The binder covers a surface of the DUF2237 domain-containing protein from Tremellomycetes that is made mostly of loops, with helices and a strand contributing a few residues. Arginines, glycines and aromatic side chains lie close together there.

Target sequence: MNLRSILSIPLSLSALLSSHIQSIAPRFSRAATTMTLDSAKMNVLHAPLQPHTKEGDSTHPTGFMRDGYCWGNAGSDTGKHFIGGVVTQEFLQFSKEKGNDLMTRRGGFPGLKDGCRWCLCVERWKEALTASERLGDKVVPRVDLSATALDALKSVKLDDLKKYEYKP

The binder is an antibody Fv, and its starting sequence is: VH: EVQLVQSGAEVKKPGSSVKVSCKASGYIFKNFDMHWVRQAPGQGLEWIGEINPKDGETKYNQKFKDRATLTVDKSTSTAYMELSSLRSEDTAVYYCARLPPPDPDNLGGVWGQGTLVTVSS VL: DIQMTQSPSSVSASVGDRVTITCKASQSINNYLAWYQQKPGKSPKLLIYKGSLGRSGVPSRFSDSGSGTDFTLTISSLQPEDFATYFCQQLHDDPYTFGGGTKVEIK

Backbone model:
Amino acid sequence: MNLRSILSIPLSLSALLSSHIQSIAPRFSRAATTMTLDSAKMNVLHAPLQPHTKEGDSTHPTGFMRDGYCWGNAGSDTGKHFIGGVVTQEFLQFSKEKGNDLMTRRGGFPGLKDGCRWCLCVERWKEALTASERLGDKVVPRVDLSATALDALKSVKLDDLKKYEYKP
Amino acid sequence: EVQLVQSGAEVKKPGSSVKVSCKASGYIFKNFDMHWVRQAPGQGLEWIGEINPKDGETKYNQKFKDRATLTVDKSTSTAYMELSSLRSEDTAVYYCARLPPPDPDNLGGVWGQGTLVTVSS
Amino acid sequence: DIQMTQSPSSVSASVGDRVTITCKASQSINNYLAWYQQKPGKSPKLLIYKGSLGRSGVPSRFSDSGSGTDFTLTISSLQPEDFATYFCQQLHDDPYTFGGGTKVEIK
């Protein structure tokens, strides 16, 4: 009689291992095939780049790609629209005089007013920063650091951005 | 990368219609207007019209207003241009294009490869 | 409609020459002008929009000037790859009209 066949049964152990493997595997991310901002783009604070177009603002999303993010591929975004700006009336008027008219409504572009969020070219922000020595601090757009792409630091200094940090 | 890929060449008889497709990739389709432009052989460029994919709103060059129809399918990121009552003078290469947006400093201009439409009897 | 008058319609030039192409708008378009290069059998490619914010890879020998109604594209030293047809386009108001084109030919 074989009742003494000890089946110290490791069955439950095998089943548990199978179920754990099954729950780990399913999300091979296809994010490697797209421009996912979560994994590829950082802000100037070395955190994931945040959107500059707020949820619910569907009138005219900002960004070079109009996706609400202040970034663009170096090969196509030659203006480097990396600055998460909050524009002032003084900036809008100054920048218009420099050939960057963000105030006038055109086609589907509604025109910006004091306090609007816009992804600004790094050179347009620098232009205003330089002019602030003559025109005062109000000409410089405020900066949402969380929405400002890390690559902006190739052109501007972090301390200058922090000086004009947007404080809601 | 932003790309606009158009349907293949077509040969049509006078009085018929043609519908050219333009599939967009590499950007948020609904957030940029799509334009249609044509170029007769050896000639300059002629703007046909534009469509806003967000709401389907269109504007047409008056020359084409009664014969051209622009539509979009947001689910496939595809724009369409239909031209009816074709004449031999409509023989041209037809382009879809994302022209530079109306705000300054955005150089998002991209053109499809073109679709030759030949109208002959 | 805003008419765009482009001149000359063609120019024969040698490698190394300076080439100047003009566009005149029938009314002010501020500085909302695009310049395109088109090679035979190809779609137009954007060179310059609104005072030199060009696409990546546009050589520095291409420049533009002007505002309001009178605009100029300059190729400072013509290269073999620059033999093409050039178009201006106003982007101020629809219909977004084009100039008639300028064919730049060898010799």
């Amino acid at each position: 009689m074989n009742l003494r066949s000890i089946l110290s049964i490791p069955l439950s152990l095998s089943a548990l291992l199978s179920s754990h493997i099954q729950s780990i595997a399913p999300r091979f991310s296809r994010a490697a095939t797209t421009m996912t901002l979560d994994s590829a783009k950082m802000n100037v604070l070395h955190a994931p780049l945040q959107p500059h177009t707020k949820e619910g603002d569907s009138t005219h999303p900002t960004g070079f790609m109009r996706d609400g993010y202040c970034w663009g591929n170096a090969g196509s975004d030659t203006g480097k629209h990396f600055i998460g700006g909050v524009v002032t009336q003084e900036f809008l008027q100054f920048s218009k005089e420099k050939g960057n008219d963000l105030m006038t409504r055109r086609g589907g572009f509604p025109g910006l007013k004091d306090g609007c969020r816009w992804c600004l070219c790094v050179e347009r922000w620098k232009e205003a920063l330089t002019a602030s020595e003559r025109l005062g601090d109000k000409v410089v757009p405020r900066v949402d650091l969380s929405a400002t792409a890390l690559d902006a630091l190739k052109s501007v200094k972090l301390d200058d951005l922090k000086k004009y940090e947007y404080k809601p | 990368e932003v790309q606009l890929v158009q349907s293949g060449a077509e040969v049509k008889k006078p009085g018929s219609s043609v519908k050219v497709s333009c599939k967009a990739s590499g950007y948020i389709f609904k957030n940029f207007d799509m334009h249609w432009v044509r170029q007769a052989p050896g000639q300059g460029l002629e703007w046909i019209g534009e469509i806003n994919p967000k709401d389907g709103e269109t504007k047409y060059n008056q020359k084409f207003k009664d014969r051209a129809t622009l539509t979009v399918d947001k689910s496939t990121s595809t724009a369409y241009m239909e031209l009816s009552s074709l004449r031999s003078e409509d023989t041209a290469v037809y382009y879809c294009a994302r022209l530079p947006p109306p705000d300054p400093d955005n150089l998002g201009g991209v053109w499809g490869q073109g679709t030759l439409v030949t109208v002959s009897s | 409609d805003i008419q765009m008058t482009q001149s000359p319609s063609s120019v024969s030039a040698s490698v190394g020459d300076r080439v100047t192409i003009t566009c005149k708008a029938s009314q002010s378009i501020n500085n909302y002008l695009a310049w395109y290069q088109q090679k035979p059998g190809k779609s137009p490619k954007l060179l310059i929009y609104k005072g030199s914010l060009g696409r990546s890879g546009v050589p520095s020998r291409f420049s533009d000037s002007g505002s309001g109604t009178d605009f100029t594209l300059t190729i400072s030293s013509l290269q073999p790859e620059d033999f093409a047809t050039y178009f201006c386009q106003q982007l101020h108001d629809d219909p977004y009209t084009f100039g008639g084109g300028t064919k730049v030919e060898i010799k």

All structures and effects on binding come from a computer model, and none is measured. Numbering runs sequentially along each chain and follows no antibody scheme. Binder residues are marked heavy or light, and all others belong to the target. Each mutant is compared with the baseline, the best design so far.

The first mutant carries heavy N106Y, replacing a CDR-H3 asparagine that rests against target Phe64. The change is predicted to be damaging, and the starting design remains the baseline. The model cannot place this mutant reliably, so no contacts are available to explain the result.

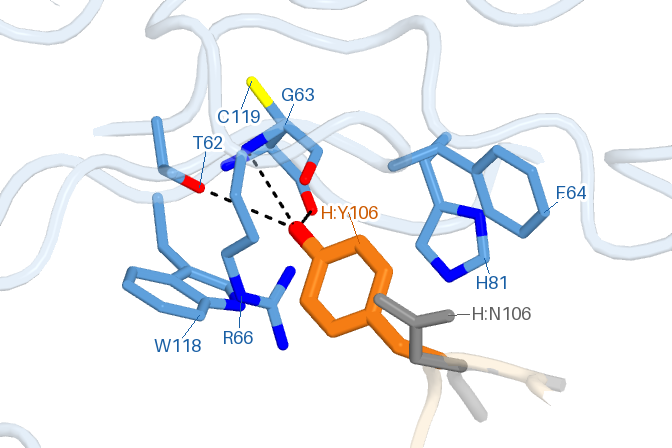
Heavy N106Y is shown near target Phe64, Arg66, His81 and Trp118, with the old side chain gray, the new one orange and target residues blue. Each close-up shows one of several predicted models, with close polar atoms joined by dashes; some don't hold up in repeat predictions, and the text doesn't count them.

Heavy P104D, heavy G109T and light R55H come together. In CDR-H3, heavy Pro104 lies against target Asn100, Asp101 and Leu102, while heavy Gly109 has no consistent partner. Light Arg55 in CDR-L2 grazes Thr78. The modelled interface improves, and all three changes enter the baseline. The new residues touch the target lightly at most. Elsewhere, heavy Asp33 gains a hydrogen bond to the Gly108 backbone, heavy Leu107 meets Phe64 and heavy Asn31 meets Pro61, though light Tyr32 loses its bond to Arg106. The benefit may come from this resettling, but no single change can be credited.

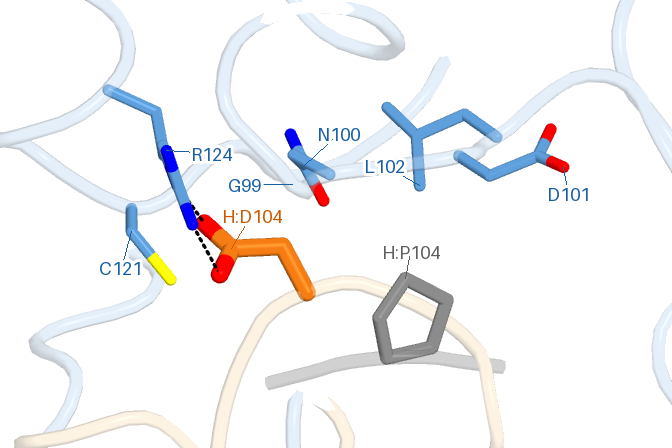
Heavy P104D is shown with target Asn100, Asp101, Leu102 and Cys121.

Heavy N31Y is paired with light N31T. The heavy asparagine, in CDR-H1, contacts target Pro61 and Arg66 and hydrogen-bonds to the Arg66 backbone; the light one, in CDR-L1, sits against Gly99. The pair is predicted to boost binding and is carried forward. Heavy Tyr31 keeps both partners without the hydrogen bond, light Thr31 only brushes Gly99, and heavy Asp103 gains a backbone hydrogen bond to His81. A broad ring may suit the proline and arginine surface, although the two changes are not separated.

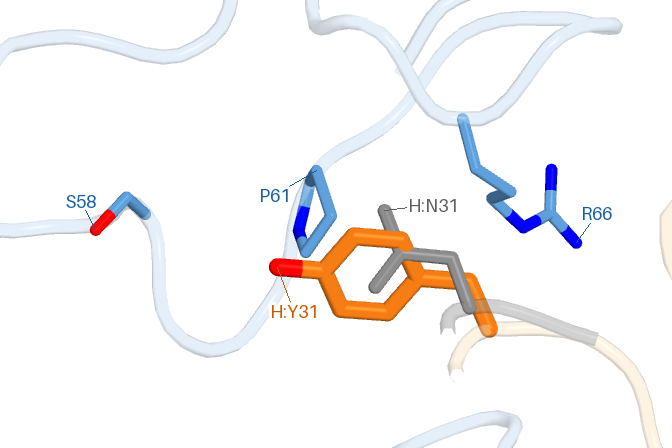
Heavy N31Y is shown with target Ser58, Pro61 and Arg66.

Heavy N106D puts a charge on a residue that, in this baseline, lies against target Thr78 and hydrogen-bonds to the Gly79 backbone. It is strongly disfavored by the calculation. The aspartate forms hydrogen bonds with Thr78 but sits close to Asp77, and heavy Phe32 loses Met65. Repulsion between the two acids probably outweighs the new bonds.

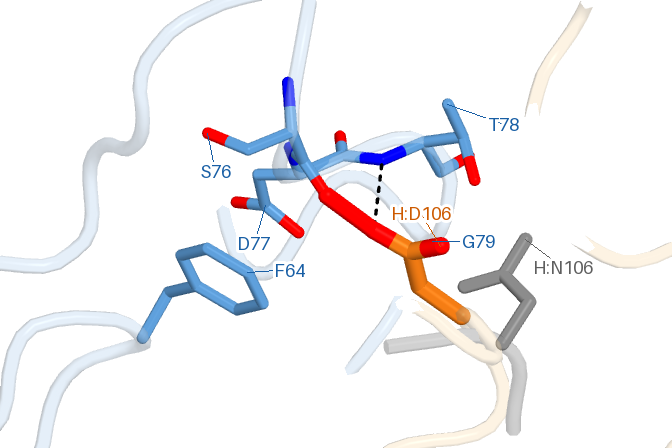
Heavy N106D is shown with target Asp77, Thr78 and Gly79.

The next mutant combines heavy D33Y and heavy L107G. Heavy Asp33 in CDR-H1 contacts target Gly107 and bonds to the Gly108 backbone, while heavy Leu107 in CDR-H3 leans on Phe64. The modelled interface deteriorates sharply. The tyrosine covers both glycines without that bond, the new glycine only skims Phe64 and Ser76, and the salt bridge from heavy Glu57 to Arg105 disappears. Lost polar bonds and lost hydrophobic contact could both contribute.

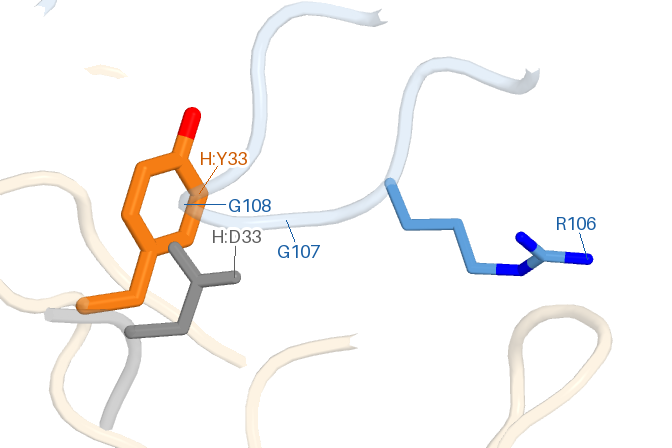
Heavy D33Y is shown with target Arg106, Gly107 and Gly108.

Heavy Y31F removes the hydroxyl from the ring against target Pro61 and Arg66, while heavy D105I replaces the CDR-H3 aspartate that forms a salt bridge with Arg124. Together they are predicted to be highly deleterious. The binder shifts, the phenylalanine retains only Arg66, and the isoleucine makes glancing contacts. Heavy Asp33 and heavy Glu57 lose their partners, despite new contacts along CDR-H3. Losing the Arg124 salt bridge is a plausible cause, though the hydroxyl may matter too.

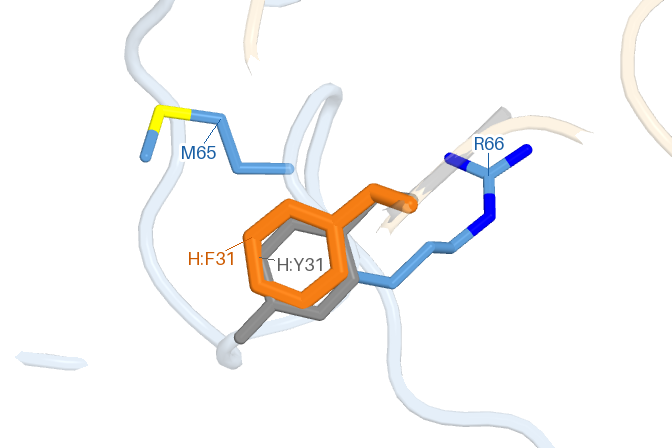
Heavy Y31F is shown with target Met65 and Arg66, with the old binder laid onto the new pose.

Heavy N106Q lengthens the amide side chain beside target Thr78 and Gly79 by one carbon. This is predicted to be neutral, and the baseline keeps asparagine. Glutamine touches both residues without the backbone hydrogen bond, which suggests that the bond is dispensable when the side chain remains an uncharged amide.

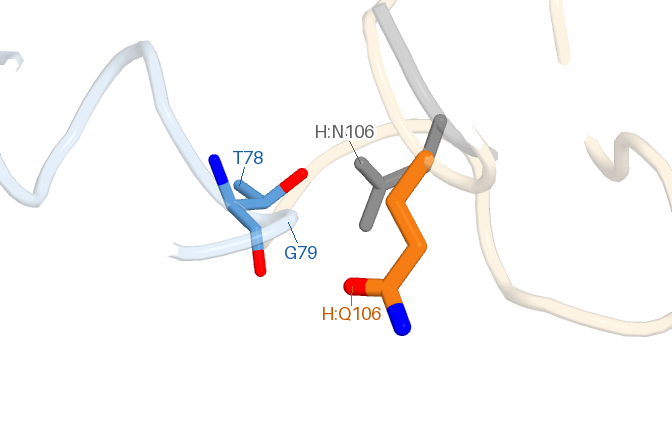
Heavy N106Q is shown with target Thr78 and Gly79.

Heavy D33Y now appears alone, replacing the aspartate that meets target Gly107 and Gly108. It is predicted to diminish binding greatly, and the model finds no dependable placement. The tyrosine is therefore costly even with heavy Leu107 intact, perhaps because a bulky ring cannot reproduce a small carboxylate's bond to the backbone.

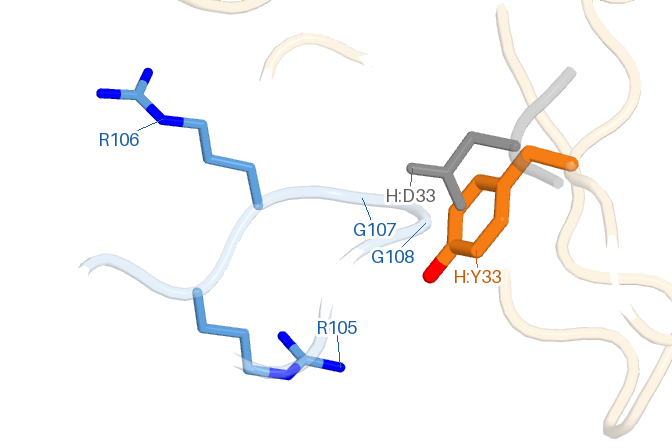
Heavy D33Y is shown with target Arg105, Arg106, Gly107 and Gly108.

Heavy F32I accompanies light L53S. The CDR-H1 phenylalanine lies across target Met65 and Arg66, whereas the CDR-L2 leucine has no lasting contact. The calculation strongly disfavors this mutant. Isoleucine keeps Arg66 but loses Met65, and the serine finds no partner. The ring's reach seems the likelier loss, although an indirect effect of the light change remains possible.

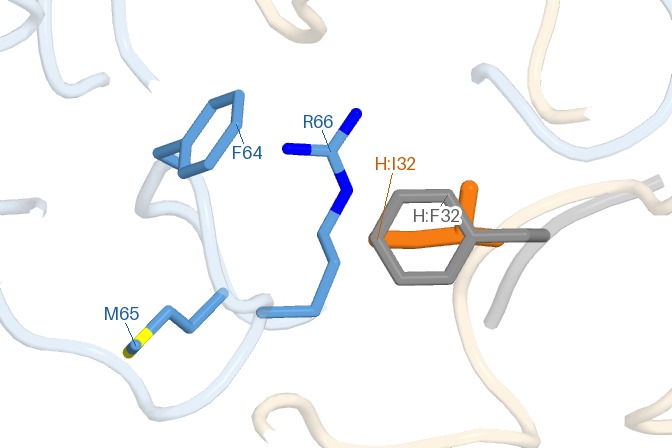
Heavy F32I is shown with target Phe64, Met65 and Arg66.

Heavy Y31N and light H55R restore two starting residues, alongside heavy D33Y. In the baseline, heavy Tyr31 contacts target Pro61 and Arg66, light His55 grazes Thr78, and heavy Asp33 meets Gly107 and Gly108. The combination is predicted to be very damaging. The asparagine regains its bond to the Arg66 backbone, but the Gly108 bond goes, as do the links from heavy Lys54 to Thr59, heavy Glu57 to Arg105 and heavy Asp103 to His81. Given its effect alone, heavy D33Y may account for much of this.

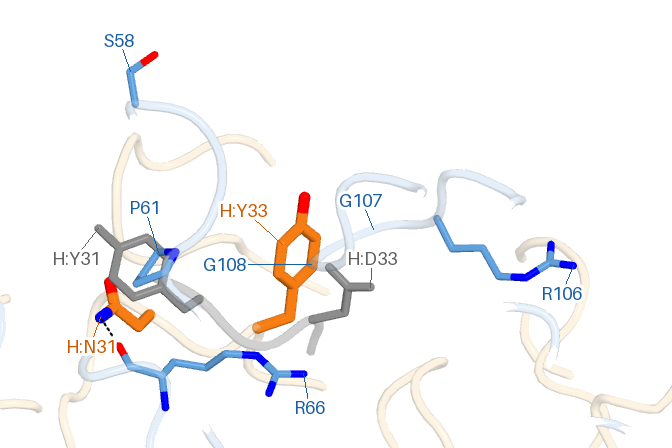
Heavy Y31N and heavy D33Y are shown with target Pro61, Arg66, Gly107 and Gly108.

Heavy I28T alters a CDR-H1 residue resting on target Asp67, and heavy N106H replaces the asparagine at Thr78 and Gly79. The modelled interface deteriorates substantially. Threonine leaves Asp67 and scarcely reaches Met65, while histidine keeps contact with Gly79 but loses Thr78 and the hydrogen bond. Both sites give something up, so either could be responsible.

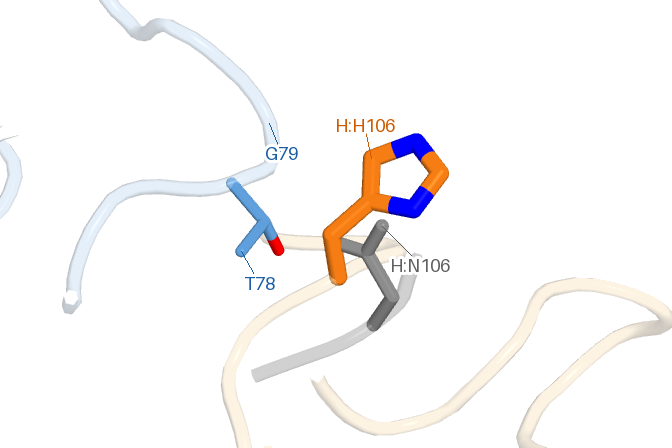
Heavy N106H is shown with target Thr78 and Gly79, with the old binder laid onto the new pose.

Another mutant joins heavy I28Y, heavy F32L and light K50L. The two heavy residues cover target Met65, Arg66 and Asp67; light Lys50 in CDR-L2 bonds to the Gly99 backbone while lying near the similarly charged Arg124. The set is predicted to be severely deleterious. No trustworthy arrangement of the complex emerges, leaving the cause unresolved.

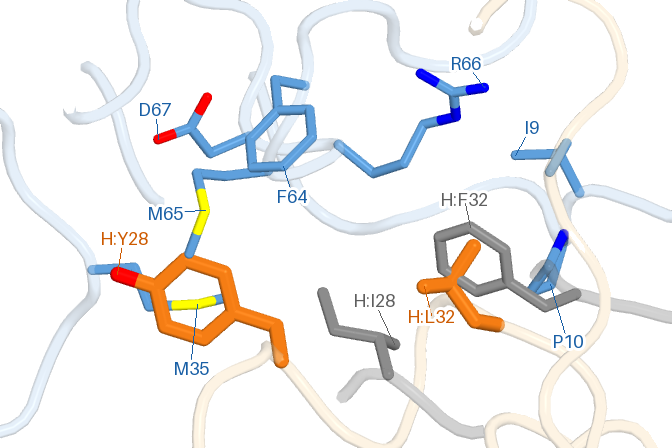
Heavy I28Y and heavy F32L are shown with target Phe64, Met65, Arg66 and Asp67.

Heavy D103N comes with light H55D. Heavy Asp103 in CDR-H3 forms a salt bridge with target Arg66, nestles against Phe109 and Trp118, and hydrogen-bonds to Trp118 and, through its backbone, His81. Light His55 just reaches Thr78. These changes are predicted to diminish binding steeply. The asparagine trades all those partners for Asp101 and Leu102, light Asp55 has no stable contact, and CDR-H1 loses Met65 and Asp67. Since asparagine is nearly the same shape as aspartate, the charge probably matters, though the light change may contribute.

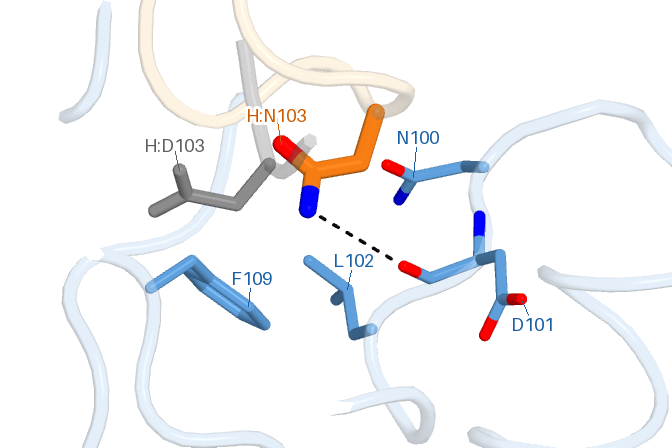
Heavy D103N is shown with target Asp101, Leu102 and Phe109, with the old binder laid onto the new pose.

Heavy D103M, on its own, puts a flexible hydrophobic side chain in place of the same aspartate among target Arg66, His81, Phe109 and Trp118. It is heavily disfavored by the calculation. The binder shifts, and methionine lies against Leu102 and Phe109 with none of the polar bonds. Nonpolar contact apparently cannot replace the carboxylate's network, even among aromatic neighbors.

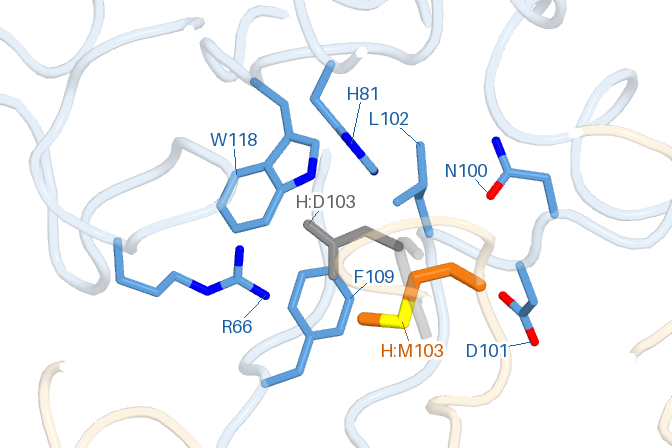
Heavy D103M is shown with target Arg66, His81, Leu102, Phe109 and Trp118.

Heavy N106D returns with light Y32R and light D93S. Heavy Asn106 contacts target Thr78 and Gly79, light Tyr32 in CDR-L1 bonds to the backbones of Gly99 and Asp101, and light Asp93 in CDR-L3 brushes Arg106. The modelled interface deteriorates greatly. Heavy Asp106 now pairs with Arg124, but light Arg32 lies against the positive Arg106, and the heavy chain loses contacts with Met65, Asp67 and Arg105. One new salt bridge seems unable to offset the repulsion and those losses.

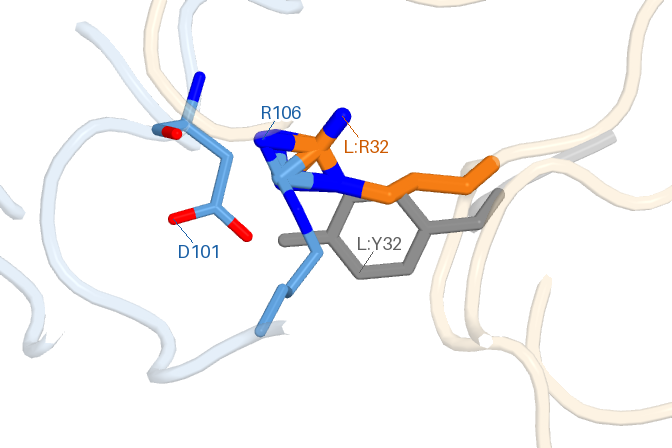
Light Y32R is shown with target Asp101 and Arg106, with the old binder laid onto the new pose.

Heavy D104I exchanges the CDR-H3 aspartate lying against target His81 for a branched hydrophobic residue. The change is predicted to be advantageous and joins the baseline. Isoleucine contacts Phe64 as well as His81. Backbone hydrogen bonds form from heavy Asp105 to His81 and from light Leu91 to Arg106, while heavy Asn106 leaves Thr78. The aspartate had no salt bridge here, so a nonpolar side chain likely suits the two rings better.

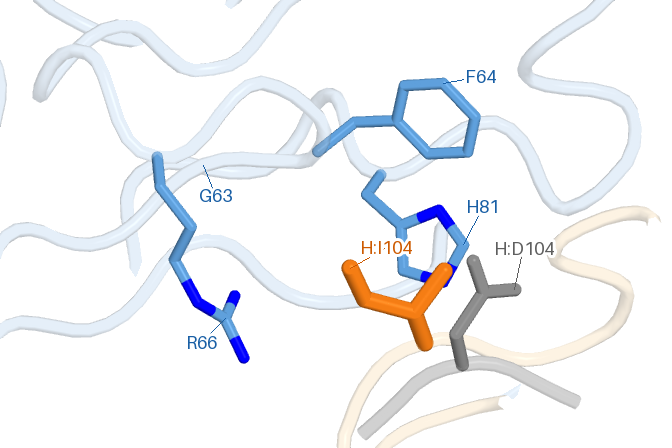
Heavy D104I is shown with target Gly63, Phe64, Arg66 and His81.

This mutant is the best design overall, carrying heavy N31Y, P104I and G109T with light N31T and R55H. It is predicted to bind far better than the starting design, and its interface is modelled with confidence.

Final sequence: VH: EVQLVQSGAEVKKPGSSVKVSCKASGYIFKYFDMHWVRQAPGQGLEWIGEINPKDGETKYNQKFKDRATLTVDKSTSTAYMELSSLRSEDTAVYYCARLPPPDIDNLGTVWGQGTLVTVSS VL: DIQMTQSPSSVSASVGDRVTITCKASQSINTYLAWYQQKPGKSPKLLIYKGSLGHSGVPSRFSDSGSGTDFTLTISSLQPEDFATYFCQQLHDDPYTFGGGTKVEIK

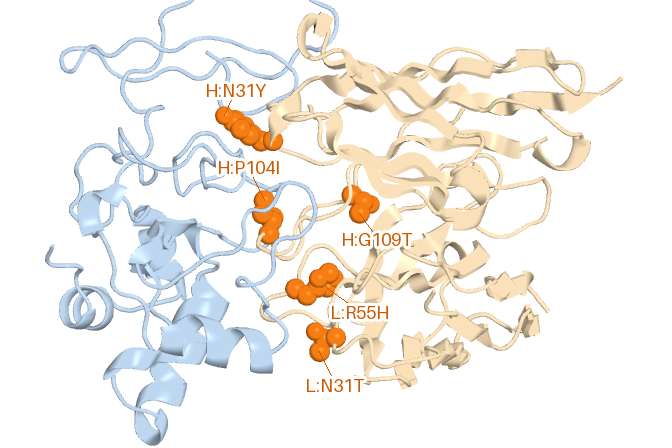
The whole final complex is shown with the target pale blue, the binder pale orange and the side chains that differ from the start as orange spheres.

Against this target, the predictions favor acids that have a specific partner. The clearest cases are heavy Asp103, at target Arg66 and Trp118, and heavy Asp33, at the Gly108 backbone. Heavy Asp105 at Arg124 and heavy Glu57 at Arg105 fit the pattern, although the former is changed only in combination and the latter never. Next to target Phe64 and His81, heavy 104 does better with hydrophobic isoleucine than with aspartate. Combined changes more tentatively support heavy Ile28, Tyr31 and Phe32 over the target loop from Pro61 to Asp67, and heavy Leu107 on Phe64. Heavy 106 is best left an uncharged amide.

The predictions argue against removing the charge at heavy 103, placing tyrosine at heavy 33 or 106, and putting an acid at heavy 106 near target Asp77. With less certainty, they also discourage shrinking the side chain at heavy 32 or setting a positive charge at light 32 beside target Arg106.